# Designing a nanobody against a bacterial tetratricopeptide repeat protein

The target, a bacterial tetratricopeptide repeat protein: MSTETHTNASEEPVQASVSLGVADLLKEGDGLAREKKWSEALERYRAAVAFEPANAHIHFLIGSCHFKLNEGPQAREALFRAVSLDPANEKIRTWIYRITGMYPGGQVPEA

The starting nanobody, numbered sequentially along its chain: EVQLVESGGGVVQPGGSLRLSCVASRITSSIYYMAWYRQTPGNQRDWLATILSGGVKFYADSVKGRFTVSRDNAKNTVYLQMNSLRPEDTALYYCRDLLYNYWGQGTLVTVSS

Predicted complex (target, then binder):
């Protein structure tokens, strides 16, 4: 449905309409990534991040796709953007360690 | 062992400019992945800008076009040039080493009319 109506329908949705394209894009991207279609997943994640450019999780997903595509510089750029936006996120920091070989303070992340 | 020291803060009128510096001392290998944040009382630190080793730069939408991050590797220093300052830019400004996860002590910027 394009917008509006019912509502709610659900939910709200808050607006729902404003954020609806992001949620759908992420669902599609995640499904494509599970099928290892990294380039197609990346297209969906890039479209999603245009709506939410400060969402660290989307940048993390973009970096993961670039990593799987053997695009190291692009993976590094996206992961550092993600960690800039969510600096306490241990999952993002674990990936930073893995791609650079350097972990702050010498600490090793928990398994 | 890395210590980050911010400087260049002060009081300035709206529309004014300041250049902040972040000097890294006792560096083992990098000021390559550096970012600037700011904080007002009672709030979390907000990300402003990041500069990567290859010179790639990112900005938060709230400061894009007004703030510019840059680096002088010979001086182990990262800068934040802040133009067209507004009262809402009043905050404590921090630099951060994103790889080693160190913070500086901060430098206060006050923009008041």
């Amino acid at each position: 449905m394009s917008t509006e109506t019912h509502t709610n329908a659900s939910e709200e949705p808050v607006q729902a309409s404003v954020s609806l394209g992001v949620a759908d894009l992420l669902k599609e991207g995640d499904g494509l990534a599970r099928e290892k279609k990294w380039s197609e997943a990346l297209e969906r994640y890039r479209a999603a991040v245009a709506f939410e450019p400060a969402n660290a999780h989307i940048h993390f997903l973009i970096g993961s796709c670039h990593f799987k595509l053997n695009e190291g510089p692009q993976a590094r750029e996206a992961l550092f953007r993600a960690v800039s936006l969510d600096p306490a996120n241990e999952k993002i920091r674990t990936w930073i360690y893995r791609i650079t070989g350097m972990y702050p303070g010498g600490q090793v992340p928990e398994a | 062992e890395v210590q980050l020291v911010e400087s260049g803060g002060g009081v300035v009128q709206p529309g004014g400019s300041l250049r902040l510096s972040c000097v890294a001392s006792r560096i083992t290998s990098s000021i390559y992945y550096m970012a600037w944040y700011r904080q007002t009382p009672g709030n979390q630190r907000d990300w402003l800008a990041t500069i990567l080793s290859g010179g790639v730069k990112f900005y938060a939408d709230s400061v894009k076009g007004r703030f510019t991050v840059s680096r002088d590797n010979a001086k182990n220093t990262v800068y934040l040039q802040m133009n067209s300052l507004r009262p809402e830019d009043t905050a404590l400004y921090y630099c951060r080493d994103l790889l080693y996860n160190y913070w500086g002590q901060g430098t206060l910027v006050t923009v008041s009319s």

All structures and effects described here are computed predictions, not measurements.

1. What does Y33P do in the binder's CDR1? Predicted binding is essentially unchanged. Proline rests against the target's helical F80 as tyrosine does, suggesting that this contact alone does not need an aromatic ring. The starting design remains the current lead.

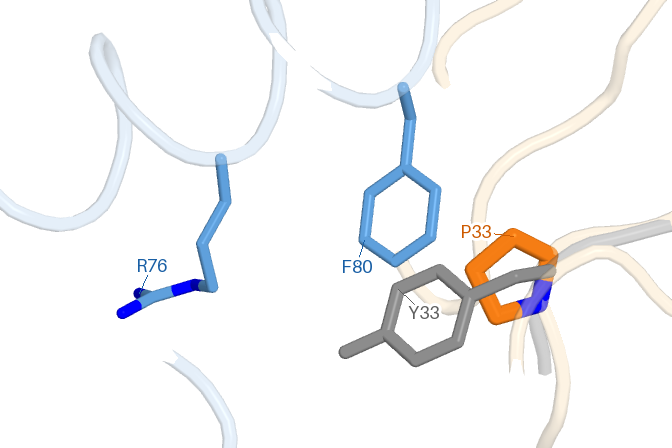
Y33P near target R76 and F80, with the old side chain gray, the new one orange and target residues blue. These views use one predicted model apiece and draw its polar contacts as dashes; a bond that most other predictions lack is treated as absent in the text.

2. How does L99V in CDR3 fare? It is predicted to strengthen binding and joins the current lead. Leucine touches target T100 and M102 and makes a backbone hydrogen bond to R93. Valine keeps only M102 of these but adds F80 and Y97, so its compact shape may fit better among these hydrophobic side chains.

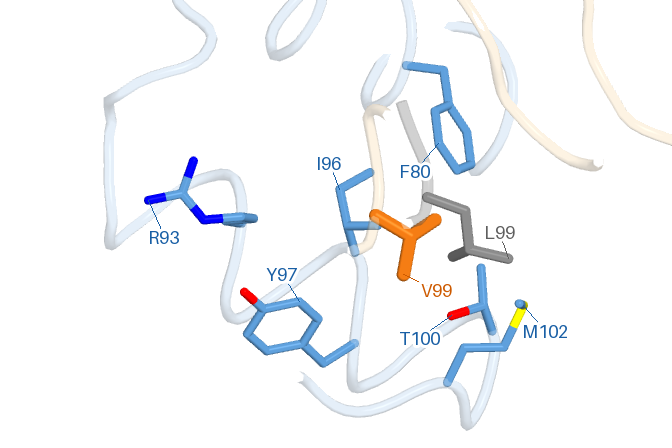
L99V with target F80, R93, Y97 and M102.

3. What follows from Y33I/F58R/N101Q? A large predicted loss. In the current lead, Y33 lies against target F80, T100 and M102, F58 in CDR2 against E77, F80 and R81, and N101 in CDR3 against R93. The variant cannot be placed reliably, so no single substitution can be blamed, and none is kept.

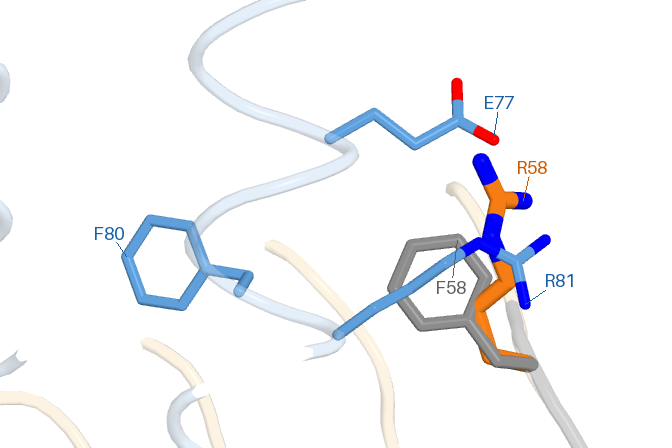
F58R laid onto the earlier design's pose, near target E77, F80 and R81.

4. And L52V/Y100K/Y102F? This set is expected to reduce affinity sharply and is dropped. Binder L52 in CDR2 touches target F80, binder Y100 in CDR3 touches target M102, and binder Y102 has no steady partner. Shortening one hydrophobic contact and putting a charge at another could both cost packing, but the variant's position is too uncertain to tell.

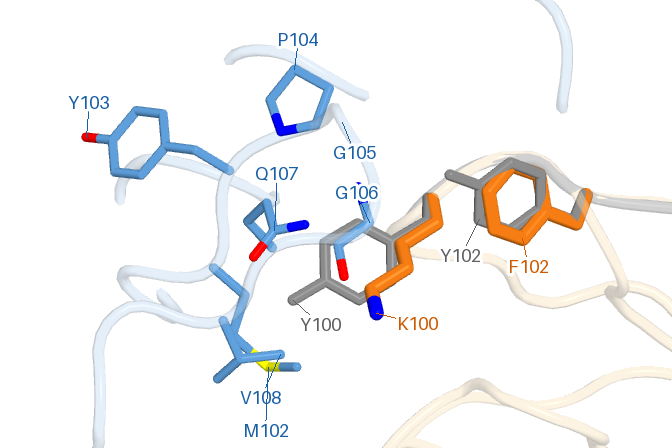
Y100K/Y102F laid onto the earlier design's pose, beside target M102 through V108.

5. What happens with F58L/V99F? The predicted effect is strongly negative, so the current lead stands. L58 keeps the same target partners, while F99 leaves F80 and Y97 for the loop residues Y103 and P104. Binder L98 also loses target F80 and V83. The bulky ring may pull CDR3 off the helix, though this round does not isolate it.

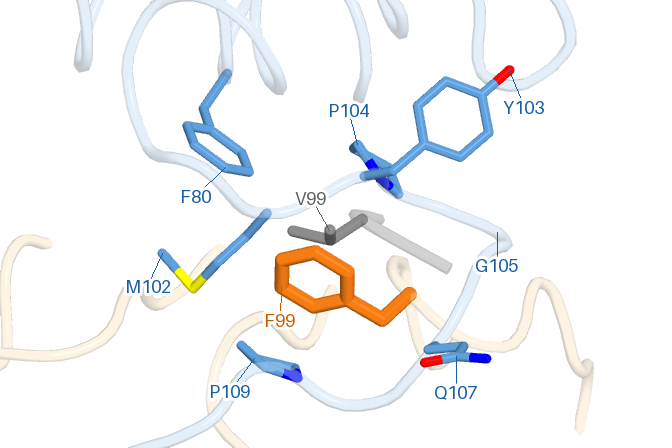
V99F with target F80, M102, Y103 and P104.

6. Does Y33F, which removes just a hydroxyl, change anything? It is predicted to weaken binding greatly and is discarded. Tyrosine now touches target F80, T100 and M102, and without it no dependable binding mode emerges. Position 33 may have become more demanding since L99V, but the contacts do not explain why phenylalanine fares so badly when proline was tolerated earlier.

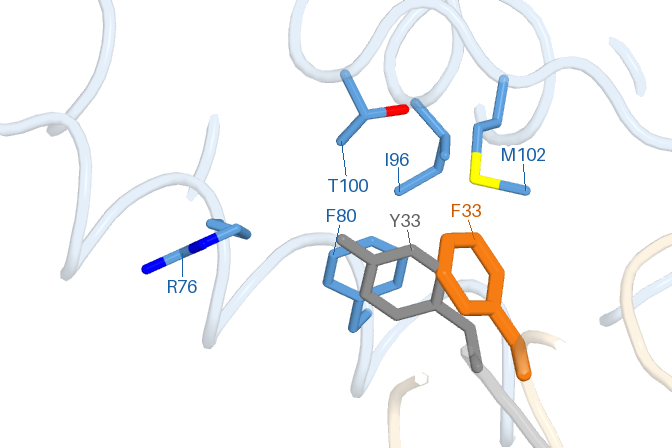
Y33F near target R76, F80, T100 and M102.

7. What about R96M/N101M in CDR3? The pair is expected to enhance affinity and enters the current lead. M96 keeps arginine's contact with target P87 while removing a positive charge close to target R93. M101 retains R93 and adds P87 and A88, although binder V99 loses target Y97. Less repulsion and more nonpolar packing could both contribute.

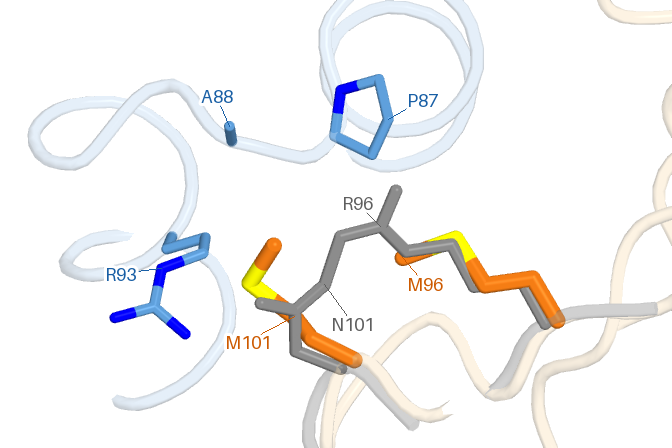
R96M/N101M with target P87, A88 and R93.

8. How does CDR1 respond to S30T/Y32H/Y33I? These substitutions are expected to hurt badly and are set aside. Binder S30 and Y32 have no steady target partners, whereas Y33 now hydrogen-bonds to target R76 on top of its packing. Losing that tyrosine is the natural suspect, but the variant's placement is unresolved.

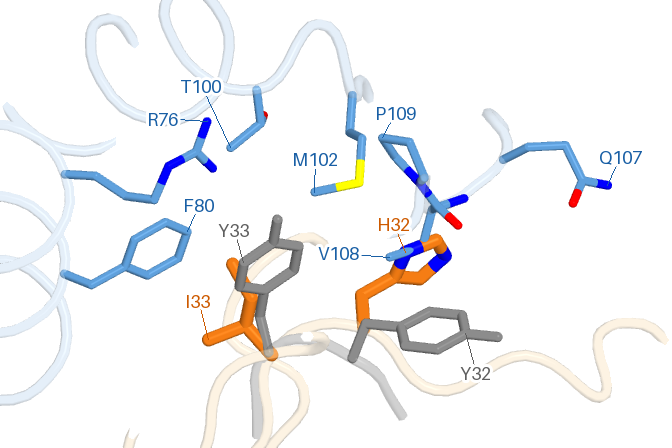
Y32H/Y33I laid onto the earlier design's pose, near target R76, F80, T100 and M102.

9. Does Y100L make a difference? The predicted effect is about neutral, and tyrosine stays. In the current lead it lies against target Y103 and P104, while leucine reaches only P104. A smaller hydrophobic side chain apparently suffices on this loop without offering an advantage.

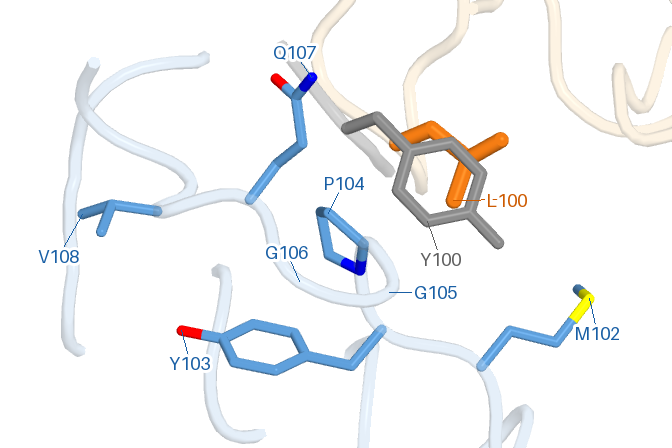
Y100L beside target M102, Y103 and P104.

10. What comes of T50R in CDR2? A steep predicted loss, so threonine is retained. It hydrogen-bonds to target S84, and the arginine variant has no trustworthy modelled position. A long, charged side chain probably cannot fit where a short hydroxyl-bearing one meets the helix.

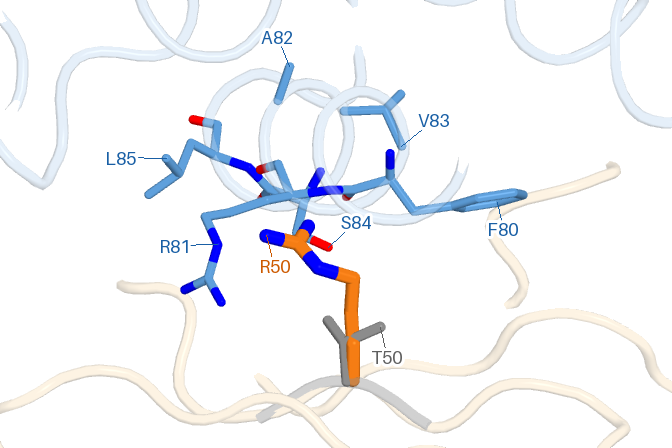
T50R laid onto the earlier design's pose, against target F80 through L85.

11. How about S29T/Y32F/Y33K? The set is predicted to weaken binding severely and is left behind. Of the replaced residues, only Y33 steadily touches the target. Lysine would bring a positive charge near target R76 and hydrophobic F80, a plausible mismatch that cannot be checked because the complex is so uncertain.

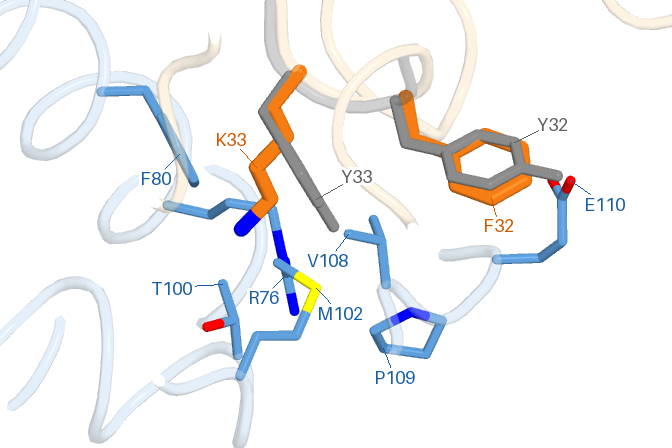
Y32F/Y33K laid onto the earlier design's pose, near target R76, F80 and M102.

12. What does S53L/F58R do to CDR2? It is expected to hurt considerably, and the current lead holds. Binder S53 makes no steady contact, while F58 covers target E77, F80 and R81. Arginine might pair with E77, but it could also repel R81 and gives up the phenyl ring. As in round 3, no clear arrangement is predicted.

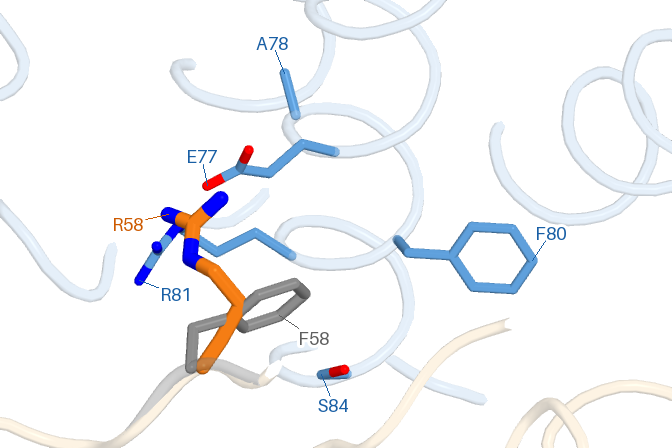
F58R laid onto the earlier design's pose, near target E77, F80, R81 and S84.

13. And S29R/L98F? The predicted effect is heavily negative, and neither is kept. Binder position 29 has no steady contact before or after. In CDR3, L98 sits against target F80 and V83, whereas F98 leaves F80, touches S84 and forms a backbone hydrogen bond with G105. The binder shifts, losing Y33's bond to target R76 and M101's contact with R93, perhaps because the ring is too large.

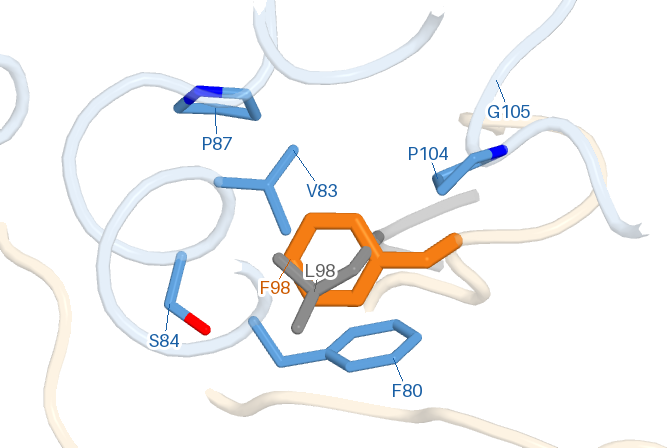
L98F with target F80, V83, S84 and G105.

14. Where does Y33W/T50S/M96G lead? To a large predicted loss, so it goes no further. S50 preserves the hydrogen bond to target S84, but G96 has no side chain to meet P87. W33 keeps F80 and trades R76, T100 and M102 for V83, I96 and P104. The binder moves, and its L98 loses target F80, so the new contacts seem a poor exchange.

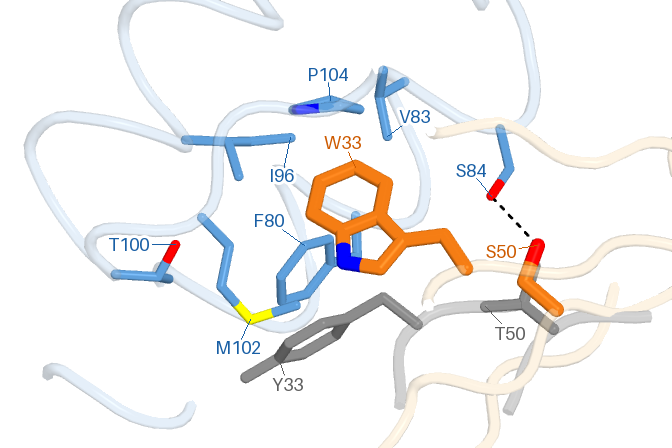
Y33W/T50S with target F80, V83, S84, I96 and P104.

15. What is the effect of T50I/L52Q/S53P? Affinity is expected to fall sharply, and the set is rejected. Isoleucine lacks T50's hydroxyl for target S84, glutamine puts a polar group where L52 meets F80, and proline may strain CDR2. With no credible placement for the variant, any of these could be responsible.

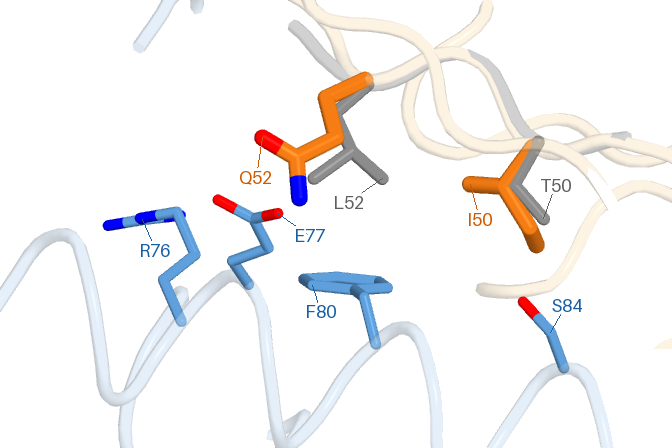
T50I/L52Q laid onto the earlier design's pose, near target E77, F80 and S84.

16. What does F58S do on its own? It is predicted to weaken binding substantially, so phenylalanine stays. The ring spans target E77, F80 and R81, while serine only grazes R81. The binder shifts, and its Y100 and M101 lose target P104 and R93 respectively. This suggests that bulk at position 58 steadies the whole interface.

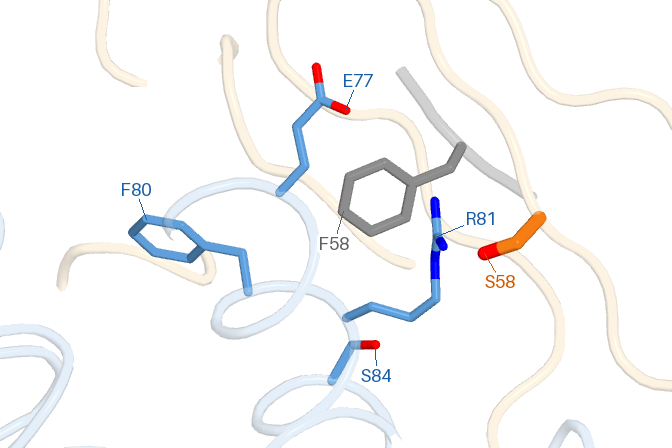
F58S with target E77, F80, R81 and S84.

17. How does I31T/S53I/Y100W fare? It brings a predicted gain and becomes the current lead. Binder positions 31 and 53 have no steady contacts before or after, while W100 keeps target Y103 and P104 and adds Y97 and M102. Binder S29 also gains target M102, and L98 gains S84. Tryptophan's broad ring is the likeliest contributor, though it is not tested alone.

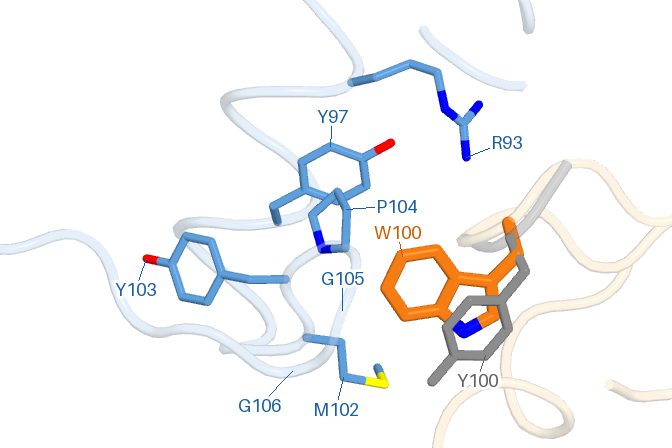
Y100W with target Y97, M102, Y103 and P104.

The best design overall carries I31T/S53I/R96M/L99V/Y100W/N101M and is predicted to bind far better than the start, with a confidently modelled interface.

Its sequence: EVQLVESGGGVVQPGGSLRLSCVASRITSSTYYMAWYRQTPGNQRDWLATILIGGVKFYADSVKGRFTVSRDNAKNTVYLQMNSLRPEDTALYYCMDLVWMYWGQGTLVTVSS

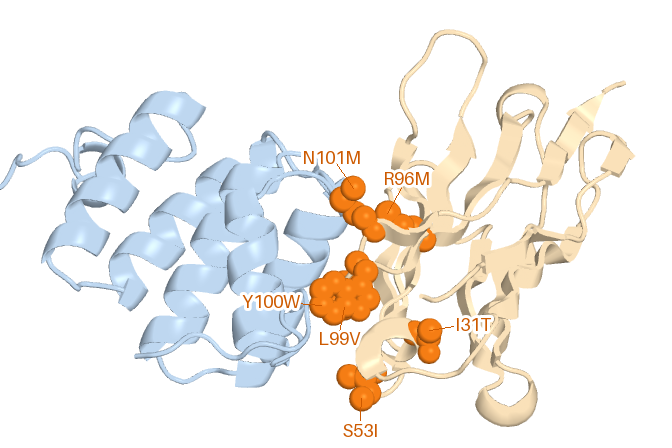
The final complex, with the target pale blue, the binder pale orange and side chains that differ from the start as orange spheres.

What does this target want from a binder? The predictions favor hydrophobic packing around target F80, supplied by binder Y33, L52, F58, L98 and V99. Next to it, target S84 takes hydrogen bonds from binder T50 and, through its backbone, from framework Y37, while framework W47 covers S84 and L85. Position 50 appears to need a small side chain with a hydroxyl.

In CDR3, the predictions favor uncharged methionines at 96 and 101 near target P87, A88 and R93. They also favor modest aliphatic side chains at 98 and 99, whose backbones bond to R93 in the final design, and a broad aromatic at 100 against target Y97 and the M102 to P104 loop.

The changes to avoid, on these predictions, are arginine at binder position 50, serine at 58 and replacing Y33 once V99 is present. Positive charges at 58, 96 or 100 and phenylalanine at 98 or 99 also look unfavorable, though that evidence comes only from combined substitutions.